The starting design is a 91-residue, largely helical minibinder with no reliably predicted position on its target, a phage protein of the N4 Gp49/phage Sf6 gene 66 family from Pseudomonadota. All structures and binding changes here are computational predictions, not observations.

Target: MTEMTDEQLEKAIEDQPHEKVTKEGIDARIADVSYTVLQDSTVTICNIVLDNGFSVRGESACVDPRNFNMQVGREIAYRDAFNKLWQLEGYLLVERIYKSH

Starting design: SIKDGPRQLANIIANSESIEEIVNGLVDLVEDNPQYIKELKPVVLNLVEIFQQGDVDEAIEFLEKVIEEMDVSDDFKEFLREVIEEIKASQ

Computed backbone of the complex, before any changes:
């Protein structure tokens, strides 16, 4: 195993890409996903629970009940919930950067 | 370097196509502009929320509110004015 000099390590740190939020990083935090169609409606709620117990909800609705499709409703609701995870993870990363200054 | 900051933010607001691009673009902006880190924090957090609505005009209105109402440095106000000009030029 080749040892890095202090100068080589310092340059490698400077050249590292910016820390990013990624879909894969968010996926790794998800512990559970569940769905409910609200009574007497076309509203599908997706609940995503994270590994720390925090949860977000997303929703979908079909304006014309004749177009209701459970799998489409679930997919849209899931994507809506997942977008909220992007916001939360972005907030956490910005907070970490802020606290490091 | 300092030369790219306002154009960087304007591009994020005007040209991002996904929440991933907005979030990571704004994170990069904070990292690239440490001289404004305290002032950028509320701007970034609000812009992530505004992007959920997909409205560039609301982002501009928010930046104008920051310039007019918040106790921020004159340098940061000029930074934001340049951002607004760049966004409008790209529309």

## Trial 1: V23N

The binder's V23, in helix 2, has no dependable target contacts. Is V23N predicted to leave binding unchanged?

No, binding goes down. The pose stays uncertain, though asparagine's polarity and poor fit to helices may both count against it.

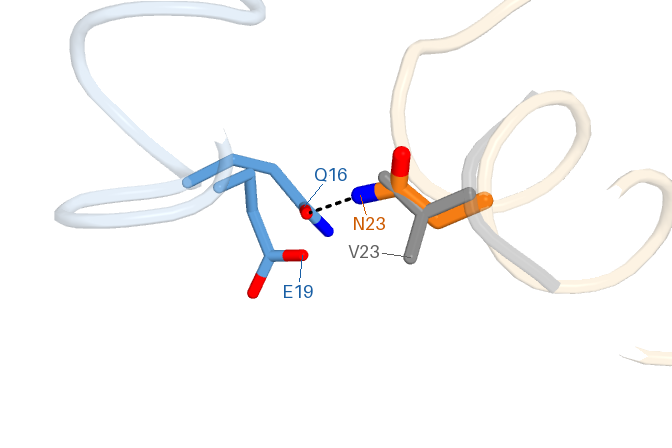
V23N near target Q16 and E19 (blue), with the old side chain gray, the new one orange and the old binder overlaid on the new pose. These views use one predicted model apiece and draw its polar contacts as dashes; the discussion ignores those that don't recur across predictions.

## Trial 2: E20D+E49Y

The binder's E20 (helix 2) and E49 (helix 3) have no clear partners. Does the E20D+E49Y variant bind more tightly than the working design, still the starting sequence?

No, less tightly, by prediction. No firm pose emerges, and the shorter acid cannot be judged apart from the added ring.

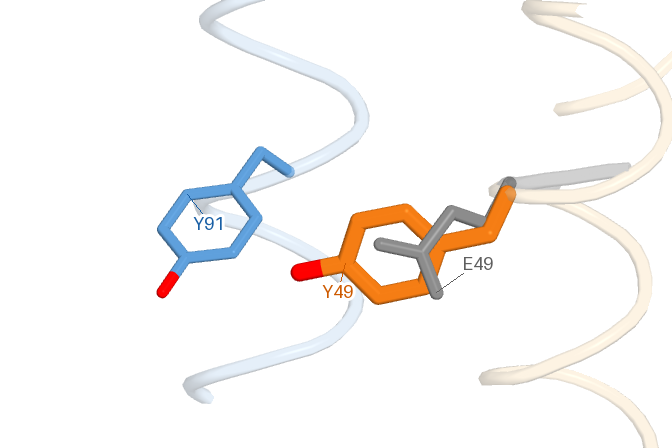
E49Y near target Y91, with the old binder overlaid on the new pose.

## Trial 3: D28P

The binder's D28 lies within helix 2, its contacts unknown. What is your call on D28P: keep, cut, or indifferent?

Cut; predicted binding worsens. Placement remains unresolved, but proline lacks the backbone NH that a helix needs and probably distorts this one.

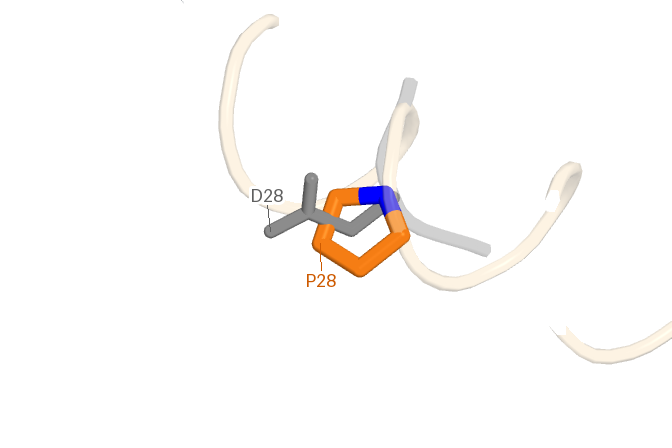
D28P, with the old binder overlaid and no target residue close enough to draw.

## Trial 4: E31I

The binder's E31, late in helix 2, has no established partner. If we swap in E31I, does the binder hold on any differently?

Yes, it is predicted to lose hold. A branched hydrocarbon replaces a charge, but without a trustworthy pose, contacts cannot explain the loss.

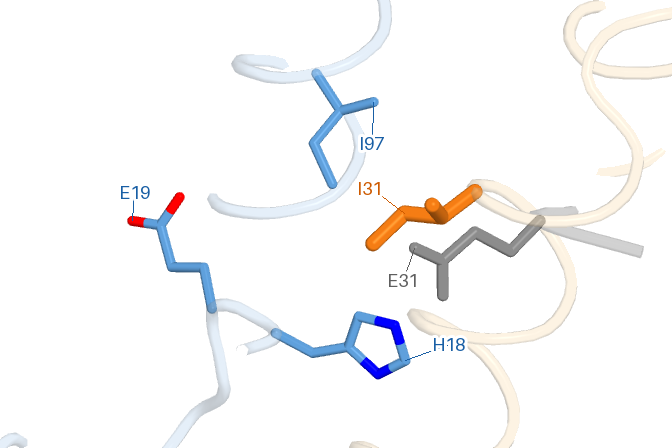
E31I beside target H18, E19 and I97.

## Trial 5: V23Y

The binder's V23 still has no assignable contacts. True or false: V23Y would boost affinity for the target?

False; computed affinity goes down. The binder remains unsettled, and tyrosine may be too bulky to replace valine here.

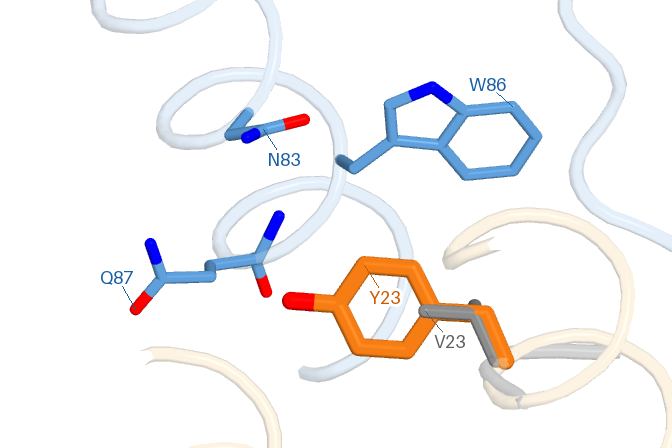
V23Y near target N83, W86 and Q87, with the old binder overlaid.

## Trial 6: D28T

Threonine removes the charge of the binder's D28, whose partners are undefined. Does D28T leave binding unchanged?

Yes, predicted binding is about the same, and the working design keeps D28. The pose is still doubtful, but this tolerance suggests that proline's problem is its backbone more than the lost charge.

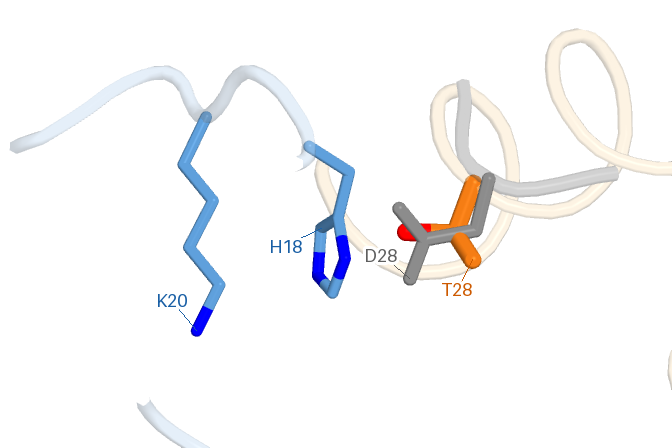
D28T beside target H18 and K20.

## Trial 7: E20N

The binder's E20 has no reliable contact. Does the E20N variant bind more tightly than the working design?

No, the model has it binding less tightly, again without a clear pose. Asparagine favors helices less than glutamate does and may weaken the start of helix 2.

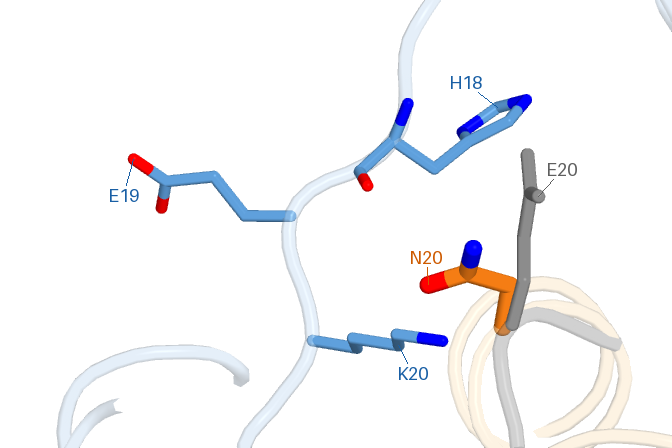
E20N near target H18, E19 and K20, with the old binder overlaid.

## Trial 8: E31D

E31D shortens the binder's E31, still without known partners, while preserving its charge. Keep, cut, or indifferent?

Cut; modelled binding worsens. No dependable contacts appear. Charge alone seems insufficient, so reach or helix preference may matter.

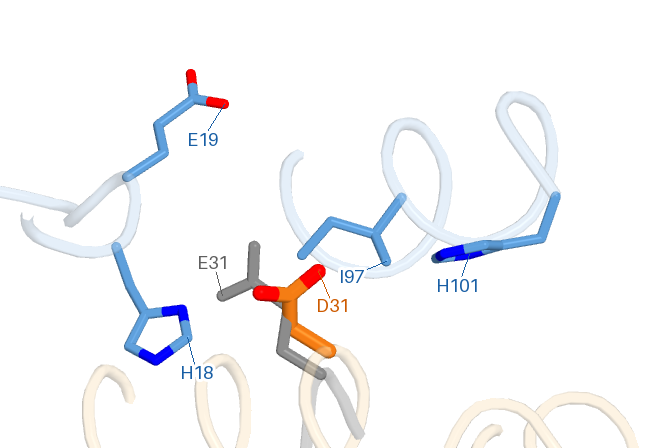
E31D beside target H18, E19, I97 and H101.

## Trial 9: V23T

V23T trades a methyl group for a hydroxyl on the binder's V23, whose contacts remain uncertain. Does this variant hold on any differently?

Yes, its predicted hold weakens. The pose is unresolved, but since the shape hardly changes, this position probably prefers a nonpolar side chain.

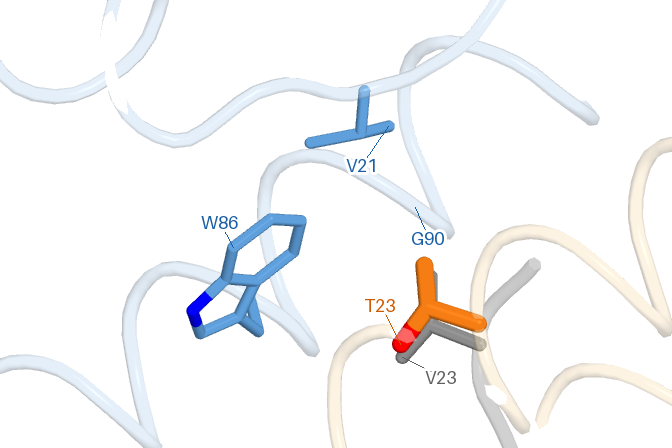
V23T beside target V21, W86 and G90.

## Trial 10: I19E

The binder's I19, early in helix 2, has no settled partner. True or false: I19E would raise affinity?

False; predicted affinity falls. There is still no firm placement, though the new charge may disrupt hydrophobic packing within the binder or against the target.

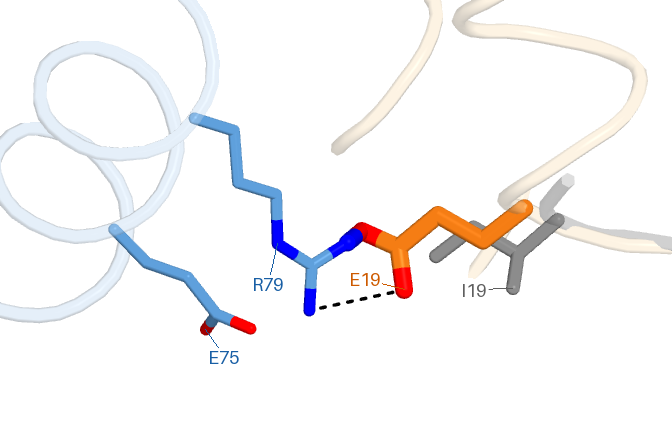
I19E near target E75 and R79, with the old binder overlaid.

## Trial 11: L45Y

The binder's L45, in helix 3, has no dependable contacts. Does L45Y leave binding unchanged?

No, predicted binding goes up, and L45Y enters the working design. The binder now takes a defined pose, with Y45 resting against target Q87 and Y91 and its backbone hydrogen-bonding to Q87. The broad ring probably helps anchor it on this target helix.

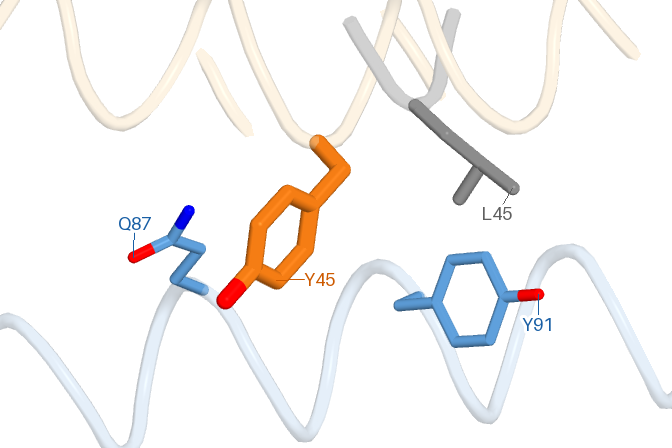
L45Y beside target Q87 and Y91.

## Trial 12: E31Y

In the working design, E31 hydrogen-bonds to target H18 and touches both H18 and I97. Does the E31Y variant bind more tightly?

Yes, far more tightly in the prediction, and E31Y is carried forward. Y31 still lies against target H18 and I97, but hydrogen-bonds to the backbone of target E19 instead. The binder's V30 also gains contact with target I97, and its P34 with target H101. Tyrosine likely suits this spot by combining a packing surface with a far-reaching hydroxyl, which neither isoleucine nor aspartate can do.

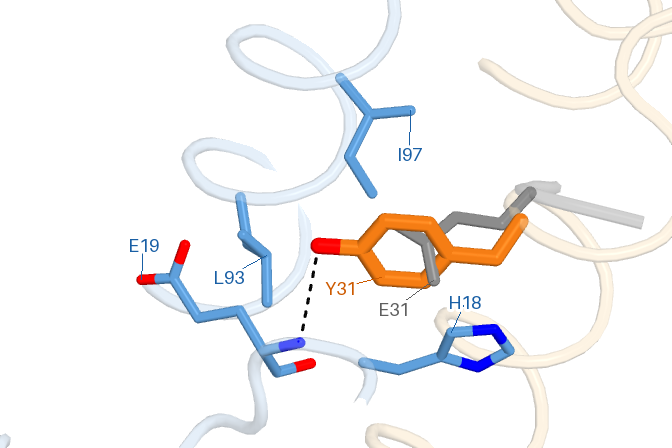
E31Y among target H18, E19, L93 and I97.

## Trial 13: Y45L

The binder's Y45 touches target Q87 and Y91, with a backbone hydrogen bond to Q87. What is your call on the reversion Y45L: keep, cut, or indifferent?

Cut; computed binding worsens. Leucine meets target Y91 and V94 but loses Q87. Although the binder's Y31 picks up target E19, its V23, V30 and P34 part from target W86, V94 and H101, respectively. The ring at 45 appears to help seat the whole binder, even with Y31 present.

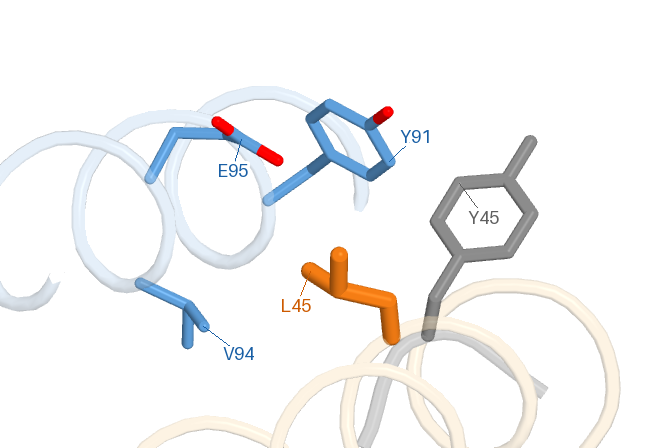
Y45L near target Y91, V94 and E95, with the old binder overlaid.

## Trial 14: S16Q+Y45L

The binder's loop residue S16 makes no lasting target contact, while its Y45 engages target Q87 and Y91. If we swap in S16Q+Y45L, does the hold change?

Yes, the binder is predicted to lose hold. The new glutamine finds no steady partner, and L45 again trades target Q87 for V94. The binder's V30, Y31 and P34 gain target Y98, Q16 and E10, respectively, while its V23 loses target V21, its P34 loses target H101, and its D28 stops hydrogen-bonding to target H18. The reversion is unfavorable alone, so the share owed to S16Q is unclear.

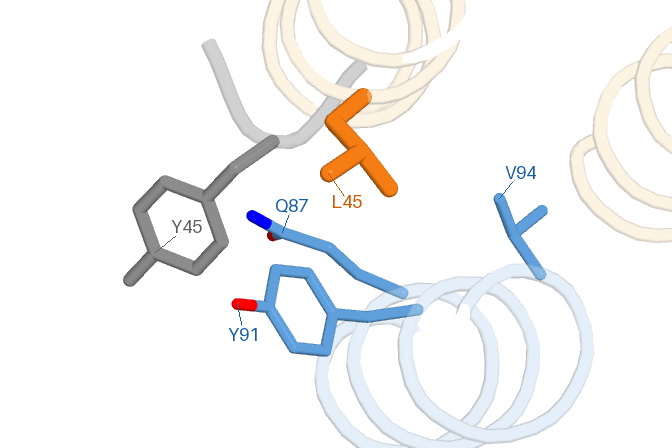
Y45L beside target Q87, Y91 and V94.

## Trial 15: I37A+Y45W

In the binder's helix 3, I37 touches target I97, Y98 and H101, and Y45 lies against target Q87 and Y91. True or false: I37A+Y45W would boost affinity?

True, predicted affinity goes up, and both mutations join the working design. A37 touches only target Y98. W45 retains tyrosine's contacts, including the backbone hydrogen bond, and adds target L88. The larger ring may cover more hydrophobic surface, and alanine may ease crowding, but neither mutation is tested alone.

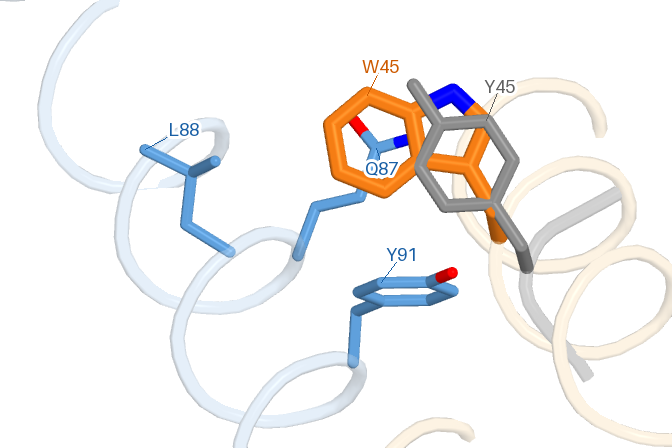
Y45W beside target Q87, L88 and Y91.

## Trial 16: S16Q

The binder's S16 still has no steady target partner. Does S16Q alone leave binding unchanged?

No, predicted binding drops sharply. Glutamine makes no lasting contact either, yet the binder's I19, V23 and V30 lose target N83, V21 and I97, respectively. Serine may shape the loop that positions helix 2, making the effect indirect.

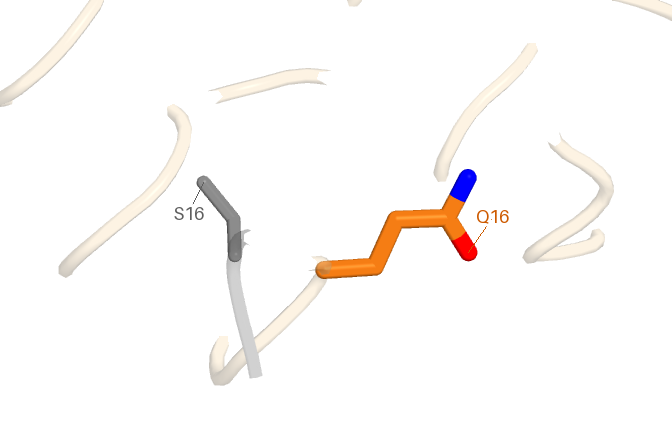
S16Q, with no target residue close enough to draw.

## Trial 17: L40I

The binder's L40, in helix 3, makes no consistent contact with the target. Does the L40I variant bind more tightly than the working design?

No, far less tightly, by prediction. I40 also lacks a steady target partner, while the binder's V23 loses packing with target V21, and its K41 with target E95 and Y98. Branching closer to the backbone may disturb the binder's core and shift both helices.

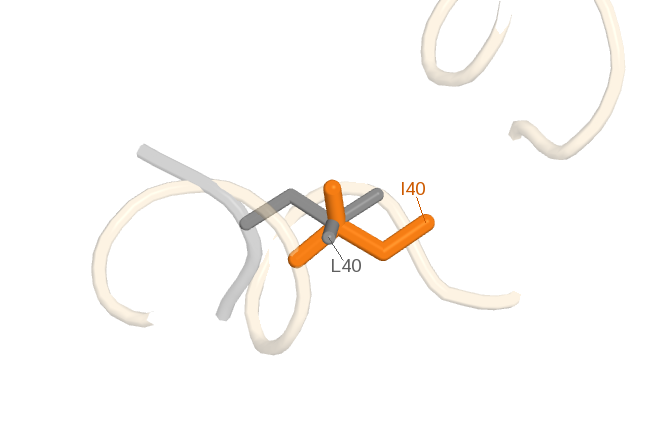
L40I, with no target residue within drawing range.

## What the target wants

The best design overall carries E31Y+I37A+L45W and is predicted to bind far better than the start, with a confidently modelled interface.

Final design: SIKDGPRQLANIIANSESIEEIVNGLVDLVYDNPQYAKELKPVVWNLVEIFQQGDVDEAIEFLEKVIEEMDVSDDFKEFLREVIEEIKASQ

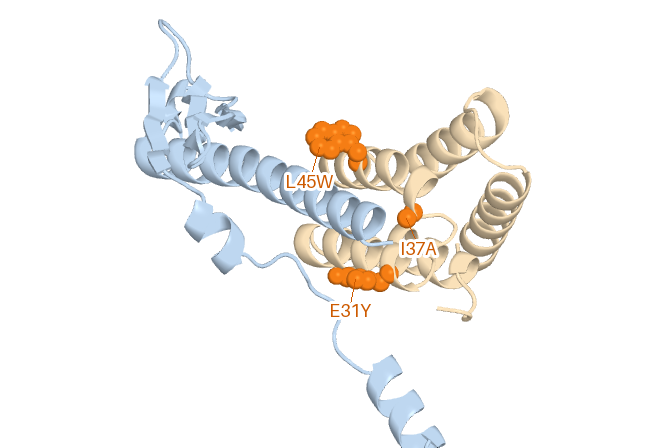
The final complex, with the target pale blue, the binder pale orange and side chains that differ from the start as orange spheres.

The predictions favor two aromatic anchors on the binder: tyrosine at 31, against target H18, E19 and I97, and a large ring at 45, where tryptophan spans target Q87, L88 and Y91. Alanine at 37 is supported only alongside that tryptophan.

Around these anchors, the models favor nonpolar packing. The binder's I19 and V23 meet target W86, while its V27, V30 and V44 cover the patch formed by target L93, V94 and I97. Polar residues complete the interface: the binder's K41 forms a salt bridge with target E95, and its N24, D28 and Q52 hydrogen-bond to the target's V21 backbone, H18 and Q87, respectively.

The predictions argue against polar or bulky replacements at binder position 23, glutamate at 19, asparagine at 20, proline at 28, and isoleucine or aspartate at 31, although those results come from designs with uncertain poses. They strongly favor keeping the binder's S16 over glutamine and L40 over isoleucine, probably because these residues hold the binding helices in place.